Q: The target is a resolvase/invertase-type recombinase catalytic domain-containing protein from Bacteria, and the binder is a nanobody. Each chain is numbered sequentially.

Target sequence: MRKRRNGNAGPPPETRRCAIYTRKSTSIGLDQDFNTLDAQRESCERYIKSQAHDGWKLIKEQYDDGGFTGANLERPAFQRLLADIEAGKIDIVVVNEVDRLSRSLLDFAQVMDRFNQAGTAFISVTQNALLKKK

Starting nanobody, the first reference: QVKLQQSGGGLVQPGGSLRLSCAASESISSIPIAGWYRQAPGNQRELVATINGDGRTEYADSVKGRFTISRDNAKNTVYLQMNNLEPGDTAVYYCNLYRFERGPTLHGYWGQGTQVTVSS

Here is the predicted structure of the unmutated complex.
């Protein structure tokens, strides 16, 4: 089992465990837009893959809250995400846009404080696009 | 690195007013969220006011109607106007903001803290 030494100088980047969170609010009537959750996931997956050279790797666990409001934190997958973050299992949380995490400014600020305490970074694919403009 | 410099605290009688300032070393025009926290002796830190990039505000119930968060992008400063102060408002107040740094990562920055004391 001998590997040829080539091309790569220095050690590889540390693995950064990435989790994607998606959410779609409840609606009255039959709005069964499953593709909206899929579109959010695909956008985040593309971004994580674009960062593979920095050691980013999507974990197998999925955190999806279909039919849940962003007005509070009472969402099953979000609560699992928080527990996994506080257990030290997640390095980076990726969302398509900031309001997927919360529509409440107070709740968002509290969640960011919890991420920070756990050493978990927060990434918003769409909001970052707006900040790329000088 | 964004540095936050706080000012404006002090001692005030019940019913009085104070205005806290939080001056940033860099532009705040593109920040998604900023806020004020407070920590009273023996208590956990609590969030009291937030403001987003569009100017939308939210407040904890304990300060609603008495406190107003605002920002002045030209001065890179976030303010907390505190009116009708009560002894229960006595705490160290901290400003905080988040902004995107180098790519999509959201980073939080904190001021050094300002003591507010409301004498009973």
């Amino acid at each position: 089992m001998r590997k040829r030494r080539n091309g790569n100088a220095g050690p590889p980047p540390e693995t950064r465990r990435c989790a994607i969170y998606t959410r779609k609010s409840t609606s009255i009537g039959l709005d069964q837009d499953f593709n909206t959750l899929d579109a959010q996931r695909e956008s985040c997956e593309r971004y994580i893959k674009s960062q593979a050279h920095d050691g980013w790797k999507l974990i197998k666990e999925q955190y999806d809250d279909g039919g849940f409001t962003g007005a509070n934190l009472e969402r099953p997958a979000f609560q699992r995400l928080l527990a996994d973050i506080e257990a030290g299992k997640i390095d980076i949380v990726v969302v398509n846009e900031v309001d997927r995490l919360s529509r409440s400014l107070l709740d968002f600020a509290q969640v960011m404080d919890r991420f920070n305490q756990a050493g978990t970074a927060f990434i918003s694919v769409t909001q970052n696009a707006l900040l790329k403009k000088k | 690195q964004v540095k936050l410099q706080q000012s404006g605290g002090g001692l005030v009688q019940p019913g009085g007013s104070l205005r806290l300032s939080c001056a940033a070393s860099e532009s705040i025009s593109s920040i998604p969220i900023a806020g004020w926290y407070r920590q009273a002796p023996g208590n956990q830190r609590e969030l009291v006011a937030t403001i987003n990039g569009d100017g939308r505000t939210e407040y904890a119930d304990s300060v609603k109607g008495r406190f107003t968060i605002s920002r002045d992008n030209a001065k890179n400063t976030v303010y907390l106007q505190m009116n009708n102060l009560e002894p229960g408002d006595t705490a160290v107040y901290y400003c905080n903001l988040y902004r995107f740094e180098r790519g999509p990562t959201l980073h939080g920055y904190w001021g050094q803290g300002t003591q507010v004391t409301v004498s009973s």

The structures and binding verdicts here are all computed predictions, not measurements.

Suppose P104Y were introduced into the binder. Pro104 sits in CDR3 and packs against the target's Tyr47 and Ile123. What would happen to binding?

A: Probably little change; the design is predicted to bind about as well as before, so the reference stays as it is. Tyr104 still packs on the target's Tyr47, but exchanges Ile123 for Val125 and Gln127. The larger aromatic ring probably makes up for what it gives up.

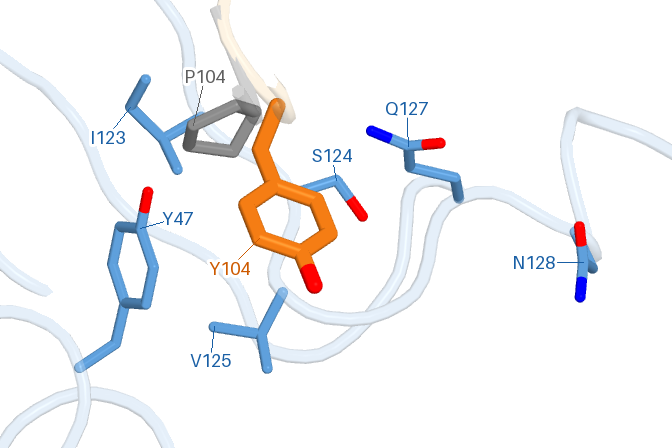
Close-up of P104Y, with the old side chain in gray, the new one in orange and target residues, including Tyr47, Ile123, Val125 and Gln127, in blue. Each close-up shows one of several predicted models, with close polar atoms joined by dashes; a bond that most other predictions lack is treated as absent in the text.

Q: If Y98S were made, would you call the result a stronger or weaker binder? Tyr98, also in CDR3, packs on the target's Met112.

A: Much weaker, by prediction, and the reference is unchanged. The model no longer places this design on the target with any confidence, so there are no new contacts to read. A likely reason is size: serine is too small to replace tyrosine's packing against Met112.

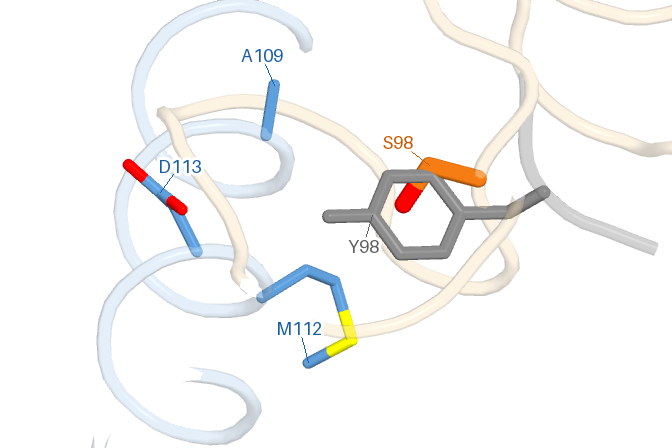
Close-up of Y98S, with the variant laid onto the earlier design's pose, near target residues Ala109, Met112 and Asp113.

Q: If the I33F variant were made, would it lose grip on the target? Ile33 is in CDR1 and packs on the target's Leu105 and Phe108.

A: No, its predicted grip stays about the same, and Ile33 remains in the reference. Phe33 keeps the contact with Phe108, loses Leu105 and picks up Ala109. One hydrophobic side chain replaces another, which probably explains the even result.

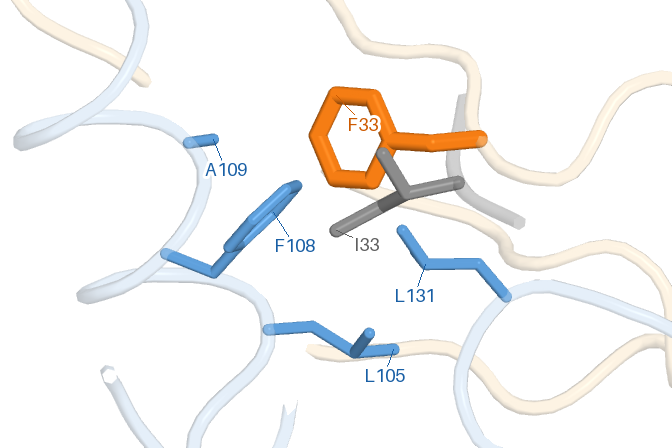
Close-up of I33F, with target residues Leu105, Phe108, Ala109 and Leu131.

Q: If S30N were adopted, would it be worth keeping for binding purposes? Ser30, in CDR1, has no steady contact with the target.

A: Not especially; predicted binding barely changes, and the reference keeps Ser30. Asn30 makes no steady contact either. Elsewhere, the binder's Leu47 gains packing on the target's Gln110, without a visible benefit. A small polar residue replaces another at a spot that seems to carry little of the interface.

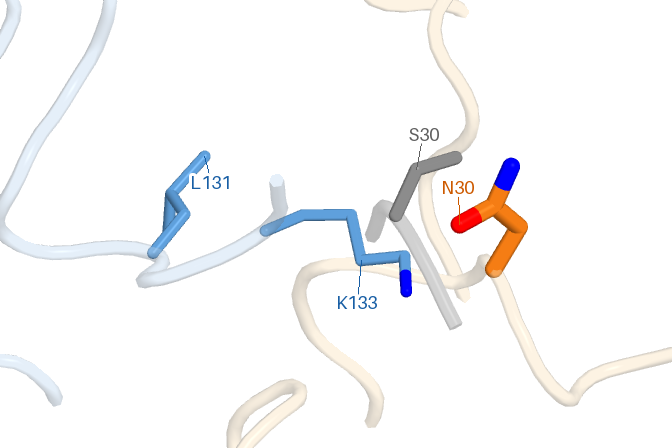
Close-up of S30N, with target residues Leu131 and Lys133.

Q: Does E58Y turn this into a better or a worse binder? Glu58 is in CDR2. Its side chain hydrogen-bonds to the target's Ser104 and to the backbone of Leu105 and Leu106, and it packs on all three residues.

A: A much worse one, according to the prediction, so Glu58 stays. The design loses any trustworthy placement on the target. Tyrosine lacks the acidic group of glutamate, and losing it probably costs much of that hydrogen bonding.

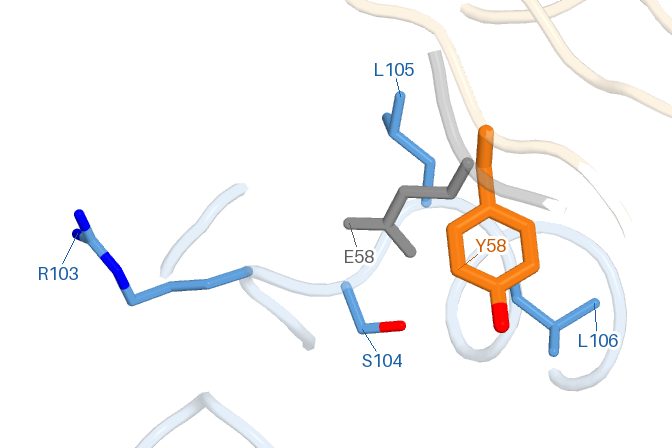
Close-up of E58Y, with target residues Arg103, Ser104, Leu105 and Leu106.

Q: Does the L106E variant enhance binding of the binder to the target? The binder's Leu106, in CDR3, packs on the target's Phe108 and Phe122, and its backbone pairs with that of Phe122.

A: No, it is expected to reduce binding severely, and the reference stands. No reliable docked arrangement comes out of the model. The probable problem is a negative charge set against two greasy aromatic residues.

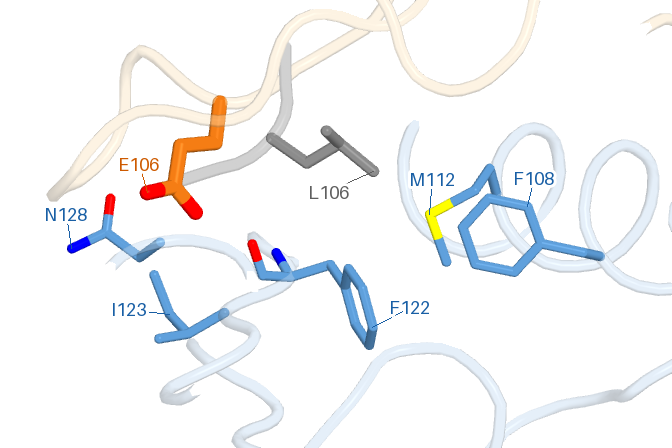
Close-up of L106E, with the variant laid onto the earlier design's pose, near target residues Phe108, Met112, Phe122 and Ile123.

Q: Suppose E58D were introduced into the binder, at the same CDR2 glutamate that bonds to the target's Ser104 and the backbone of Leu105 and Leu106. What would happen to its binding?

A: Probably very little; it is predicted to be on a par with the reference, which keeps Glu58. Asp58 still packs on Leu105 and Leu106 and bonds to the backbone of Leu106, though the bonds to Ser104 and the Leu105 backbone disappear. The binder's Leu47 also gains packing on Gln110. Aspartate is shorter but keeps the acidic group, which is probably why it is tolerated.

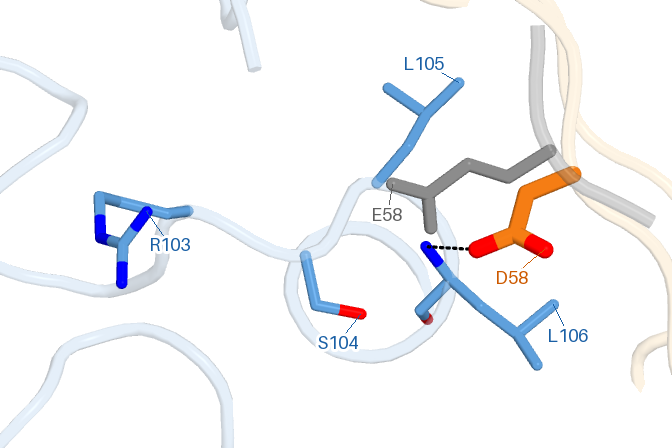
Close-up of E58D, with target residues Arg103, Ser104, Leu105 and Leu106.

Q: If T50E were made, would you call the result a stronger or weaker binder? Thr50, in CDR2, packs on the target's Leu106.

A: Far weaker, the prediction says, and Thr50 is retained. The model cannot settle on a binding arrangement for this design. Glutamate is larger than threonine and charged, which probably suits a neighbor like Leu106 badly.

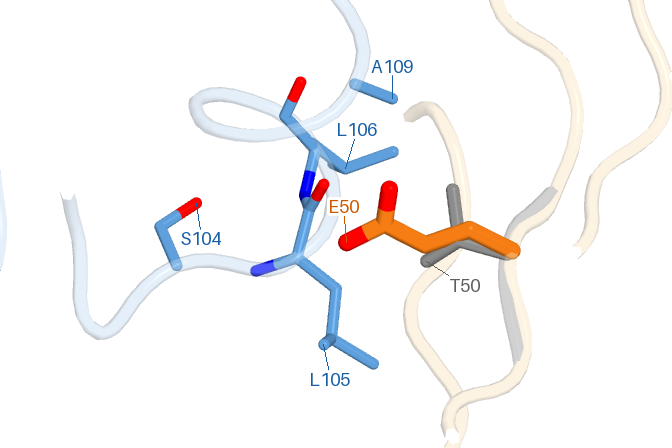
Close-up of T50E, with the variant laid onto the earlier design's pose, near target residues Ser104, Leu105, Leu106 and Ala109.

Q: If the E58V variant were made, would it lose grip on the target? This again replaces the CDR2 glutamate that bonds to Ser104 and the backbone of Leu105 and Leu106.

A: Yes, its grip is predicted to loosen drastically, so the reference does not move. Once more the design has no dependable pose. Valine could offer hydrophobic packing, but its side chain cannot hydrogen-bond, and that is the likely loss.

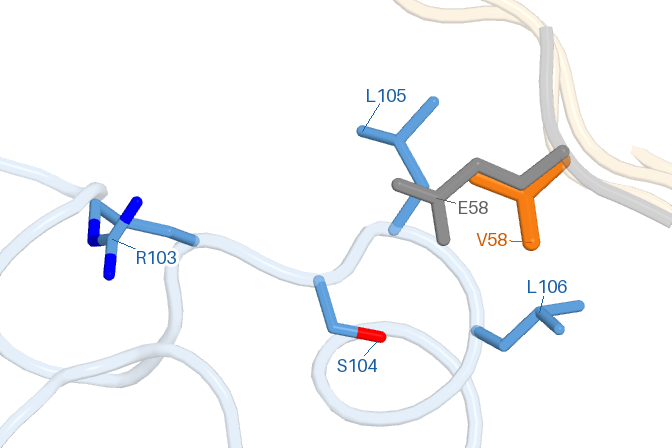
Close-up of E58V, with the variant laid onto the earlier design's pose, near target residues Arg103, Ser104, Leu105 and Leu106.

Q: If I33L were adopted, would it be worth keeping for binding purposes? The CDR1 isoleucine packs on the target's Leu105 and Phe108.

A: Yes, predicted binding improves with it, and the design with Leu33 becomes the new reference. Leu33 holds Leu105 and Phe108 and adds Ala109 and Leu131. Elsewhere, the backbone of the binder's Gly53 pairs with that of Leu131 and Leu47 reaches Gln110, while Arg56 stops packing on Leu105. Leucine is as hydrophobic and as large as isoleucine but differently branched, which may let it touch more of this greasy patch.

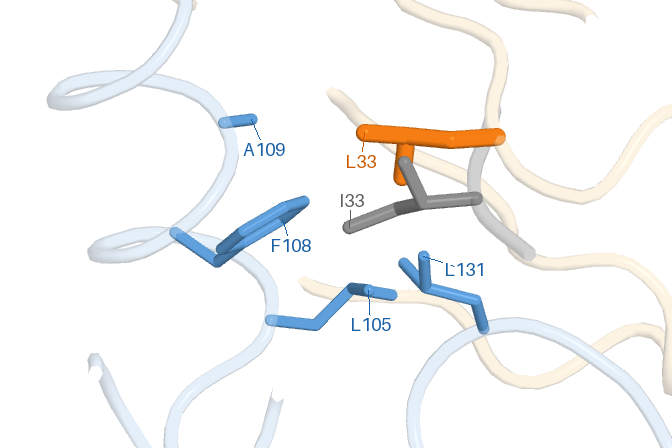
Close-up of I33L, with target residues Leu105, Phe108, Ala109 and Leu131.

Q: Does N52I turn the new reference into a better or a worse binder? Asn52, in CDR2, packs on the target's Leu105 and Leu131, and its side chain hydrogen-bonds to the backbone of Leu130.

A: A much worse one, as modelled, so Asn52 stays alongside Leu33. The docked position is lost. Isoleucine is hydrophobic enough for the leucines but cannot replace the side-chain hydrogen bond, which is probably what hurts.

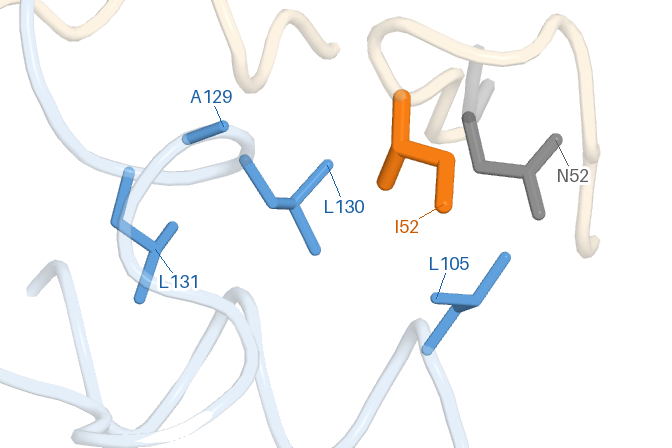
Close-up of N52I, with target residues Leu105, Ala129, Leu130 and Leu131.

Q: Does the Y98R variant enhance binding of the binder to the target? Tyr98 in CDR3 still packs on the target's Met112.

A: No, binding is predicted to be essentially unaltered, and the reference keeps Tyr98. Arg98 still packs on Met112 and adds a salt bridge with the target's Asp113. Meanwhile, the binder's Leu33 loses Leu105 and Leu131. The new charge pairing may be offset by that lost packing.

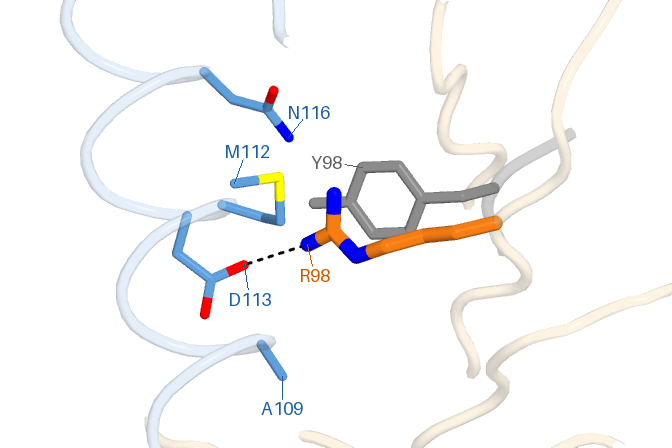
Close-up of Y98R, with target residues Ala109, Met112, Asp113 and Asn116.

Q: Suppose E58F were introduced into the binder. In the current reference, Glu58 bonds to the target's Ser104 and the backbone of Leu105 and Leu106, and packs on Leu105. What would happen to its binding?

A: It would probably weaken greatly, and Glu58 remains. Here the model does show contacts: Phe58 packs on Leu106, but every hydrogen bond from this position is gone. The binder's Leu33 also lets go of Leu131, and Leu47 of Leu106. An aromatic ring probably cannot stand in for the acid's polar contacts.

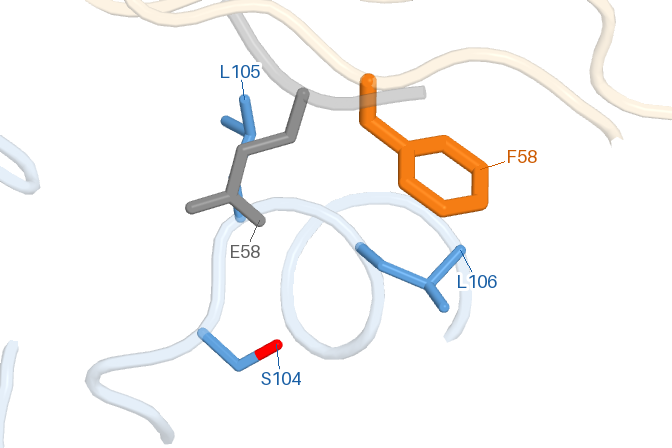
Close-up of E58F, with target residues Ser104, Leu105 and Leu106.

Q: If Y59W were made, would you call the result a stronger or weaker binder? Tyr59, in CDR2, only just reaches the target's Leu106.

A: Neither; it is predicted to be comparable, and the reference is unchanged. Trp59 has the same marginal contact with Leu106. One large aromatic replaces another at the edge of the interface, so little seems to depend on it.

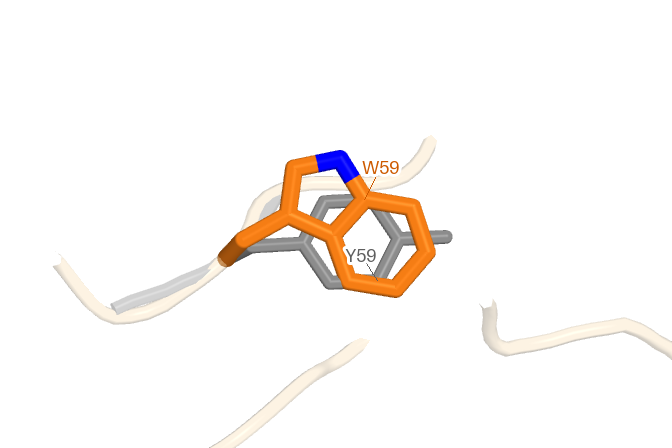
Close-up of Y59W, where no target residue is close enough to be drawn.

Q: If the L33E variant were made, would it lose grip on the target? Leu33 in CDR1 packs on the target's Leu105, Phe108, Ala109 and Leu131.

A: Yes, its grip is expected to loosen severely, so Leu33 stays. No credible pose remains. A charged side chain is probably a poor fit among four hydrophobic residues.

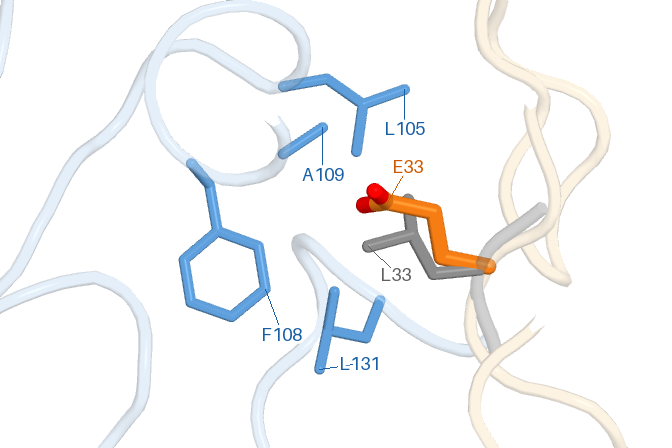
Close-up of L33E, with the variant laid onto the earlier design's pose, near target residues Leu105, Phe108, Ala109 and Leu131.

Q: If P32F were adopted, would it be worth keeping for binding purposes? Pro32, next door in CDR1, packs on the target's Leu131.

A: Yes, predicted binding improves, and the reference now carries both Leu33 and Phe32. Phe32 packs on Val98, Phe108, Leu130 and Leu131. The binder's Phe100 also gains Val98, and Arg56 bonds to the backbone of Arg103, while Leu33 gives up Leu131 and Thr50 gives up Leu106. The larger aromatic side chain probably covers more hydrophobic surface than proline could.

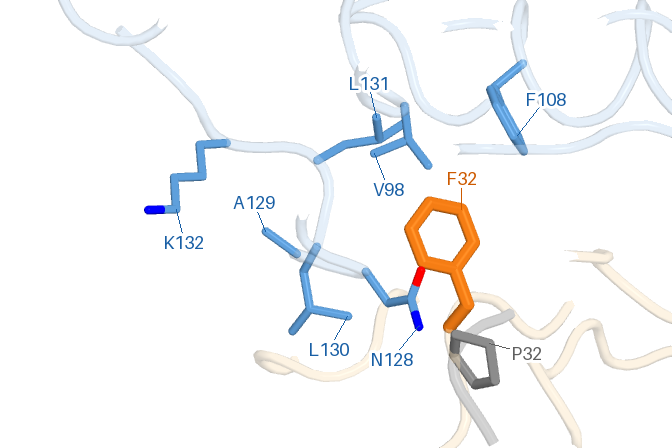
Close-up of P32F, with target residues Val98, Phe108, Leu130 and Leu131 among those drawn.

Q: Does F100Y turn this into a better or a worse binder? Phe100, in CDR3, packs on the target's Val98 and Ser124.

A: A worse one, by prediction, so Phe100 stays. Tyr100 packs on Gln127 instead, and the binder's Leu106 loses Met112. Gains elsewhere, such as Phe32 on Asn128, do not appear to compensate. Tyrosine's added hydroxyl may be less at home beside Val98.

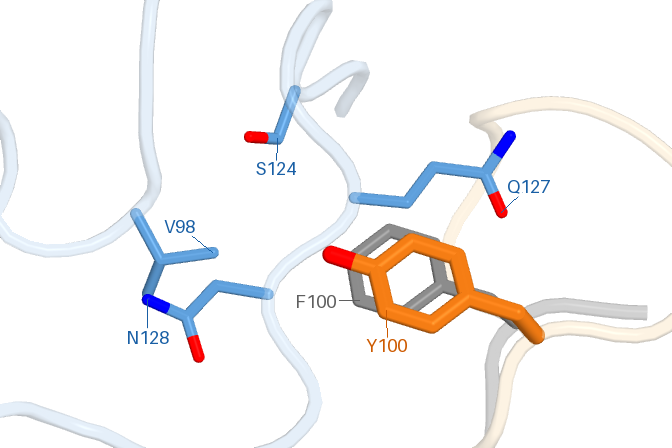
Close-up of F100Y, with target residues Val98, Ser124, Gln127 and Asn128.

Q: Which design comes out best overall, and how does it differ from the start?

A: The one carrying I33L and P32F, predicted to be far better than the starting nanobody, though its modelled interface earns only moderate confidence.

Best design: QVKLQQSGGGLVQPGGSLRLSCAASESISSIFLAGWYRQAPGNQRELVATINGDGRTEYADSVKGRFTISRDNAKNTVYLQMNNLEPGDTAVYYCNLYRFERGPTLHGYWGQGTQVTVSS

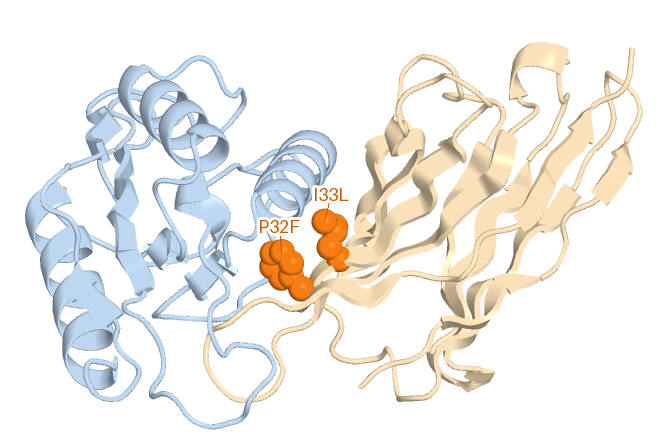
The whole complex, with the target in pale blue, the binder in pale orange and the side chains that differ from the start as orange spheres.

Q: What, then, does this target want from a binder?

A: The predictions favor hydrophobic side chains in CDR1: phenylalanine at 32, and leucine at 33, where isoleucine and phenylalanine also serve but glutamate does not. They cover a greasy patch formed by the target's Val98, Leu105, Phe108, Ala109, Leu130 and Leu131.

In CDR2, position 58 needs an acid: glutamate or aspartate holds, while tyrosine, valine and phenylalanine all fail badly. Asn52 is best left polar, since isoleucine is predicted to be costly, and Thr50 should not become glutamate.

In CDR3, the predictions favor Leu106 over a charged glutamate, and Phe100 over tyrosine. Position 98 needs reach towards Met112, which tyrosine and arginine have and serine lacks. Positions 30, 59 and 104 tolerate the single swaps tried, so they offer freedom rather than obvious gains. Above all, avoid placing negative charge against the hydrophobic patch, or trading away the polar side chains that bond to the target's backbone.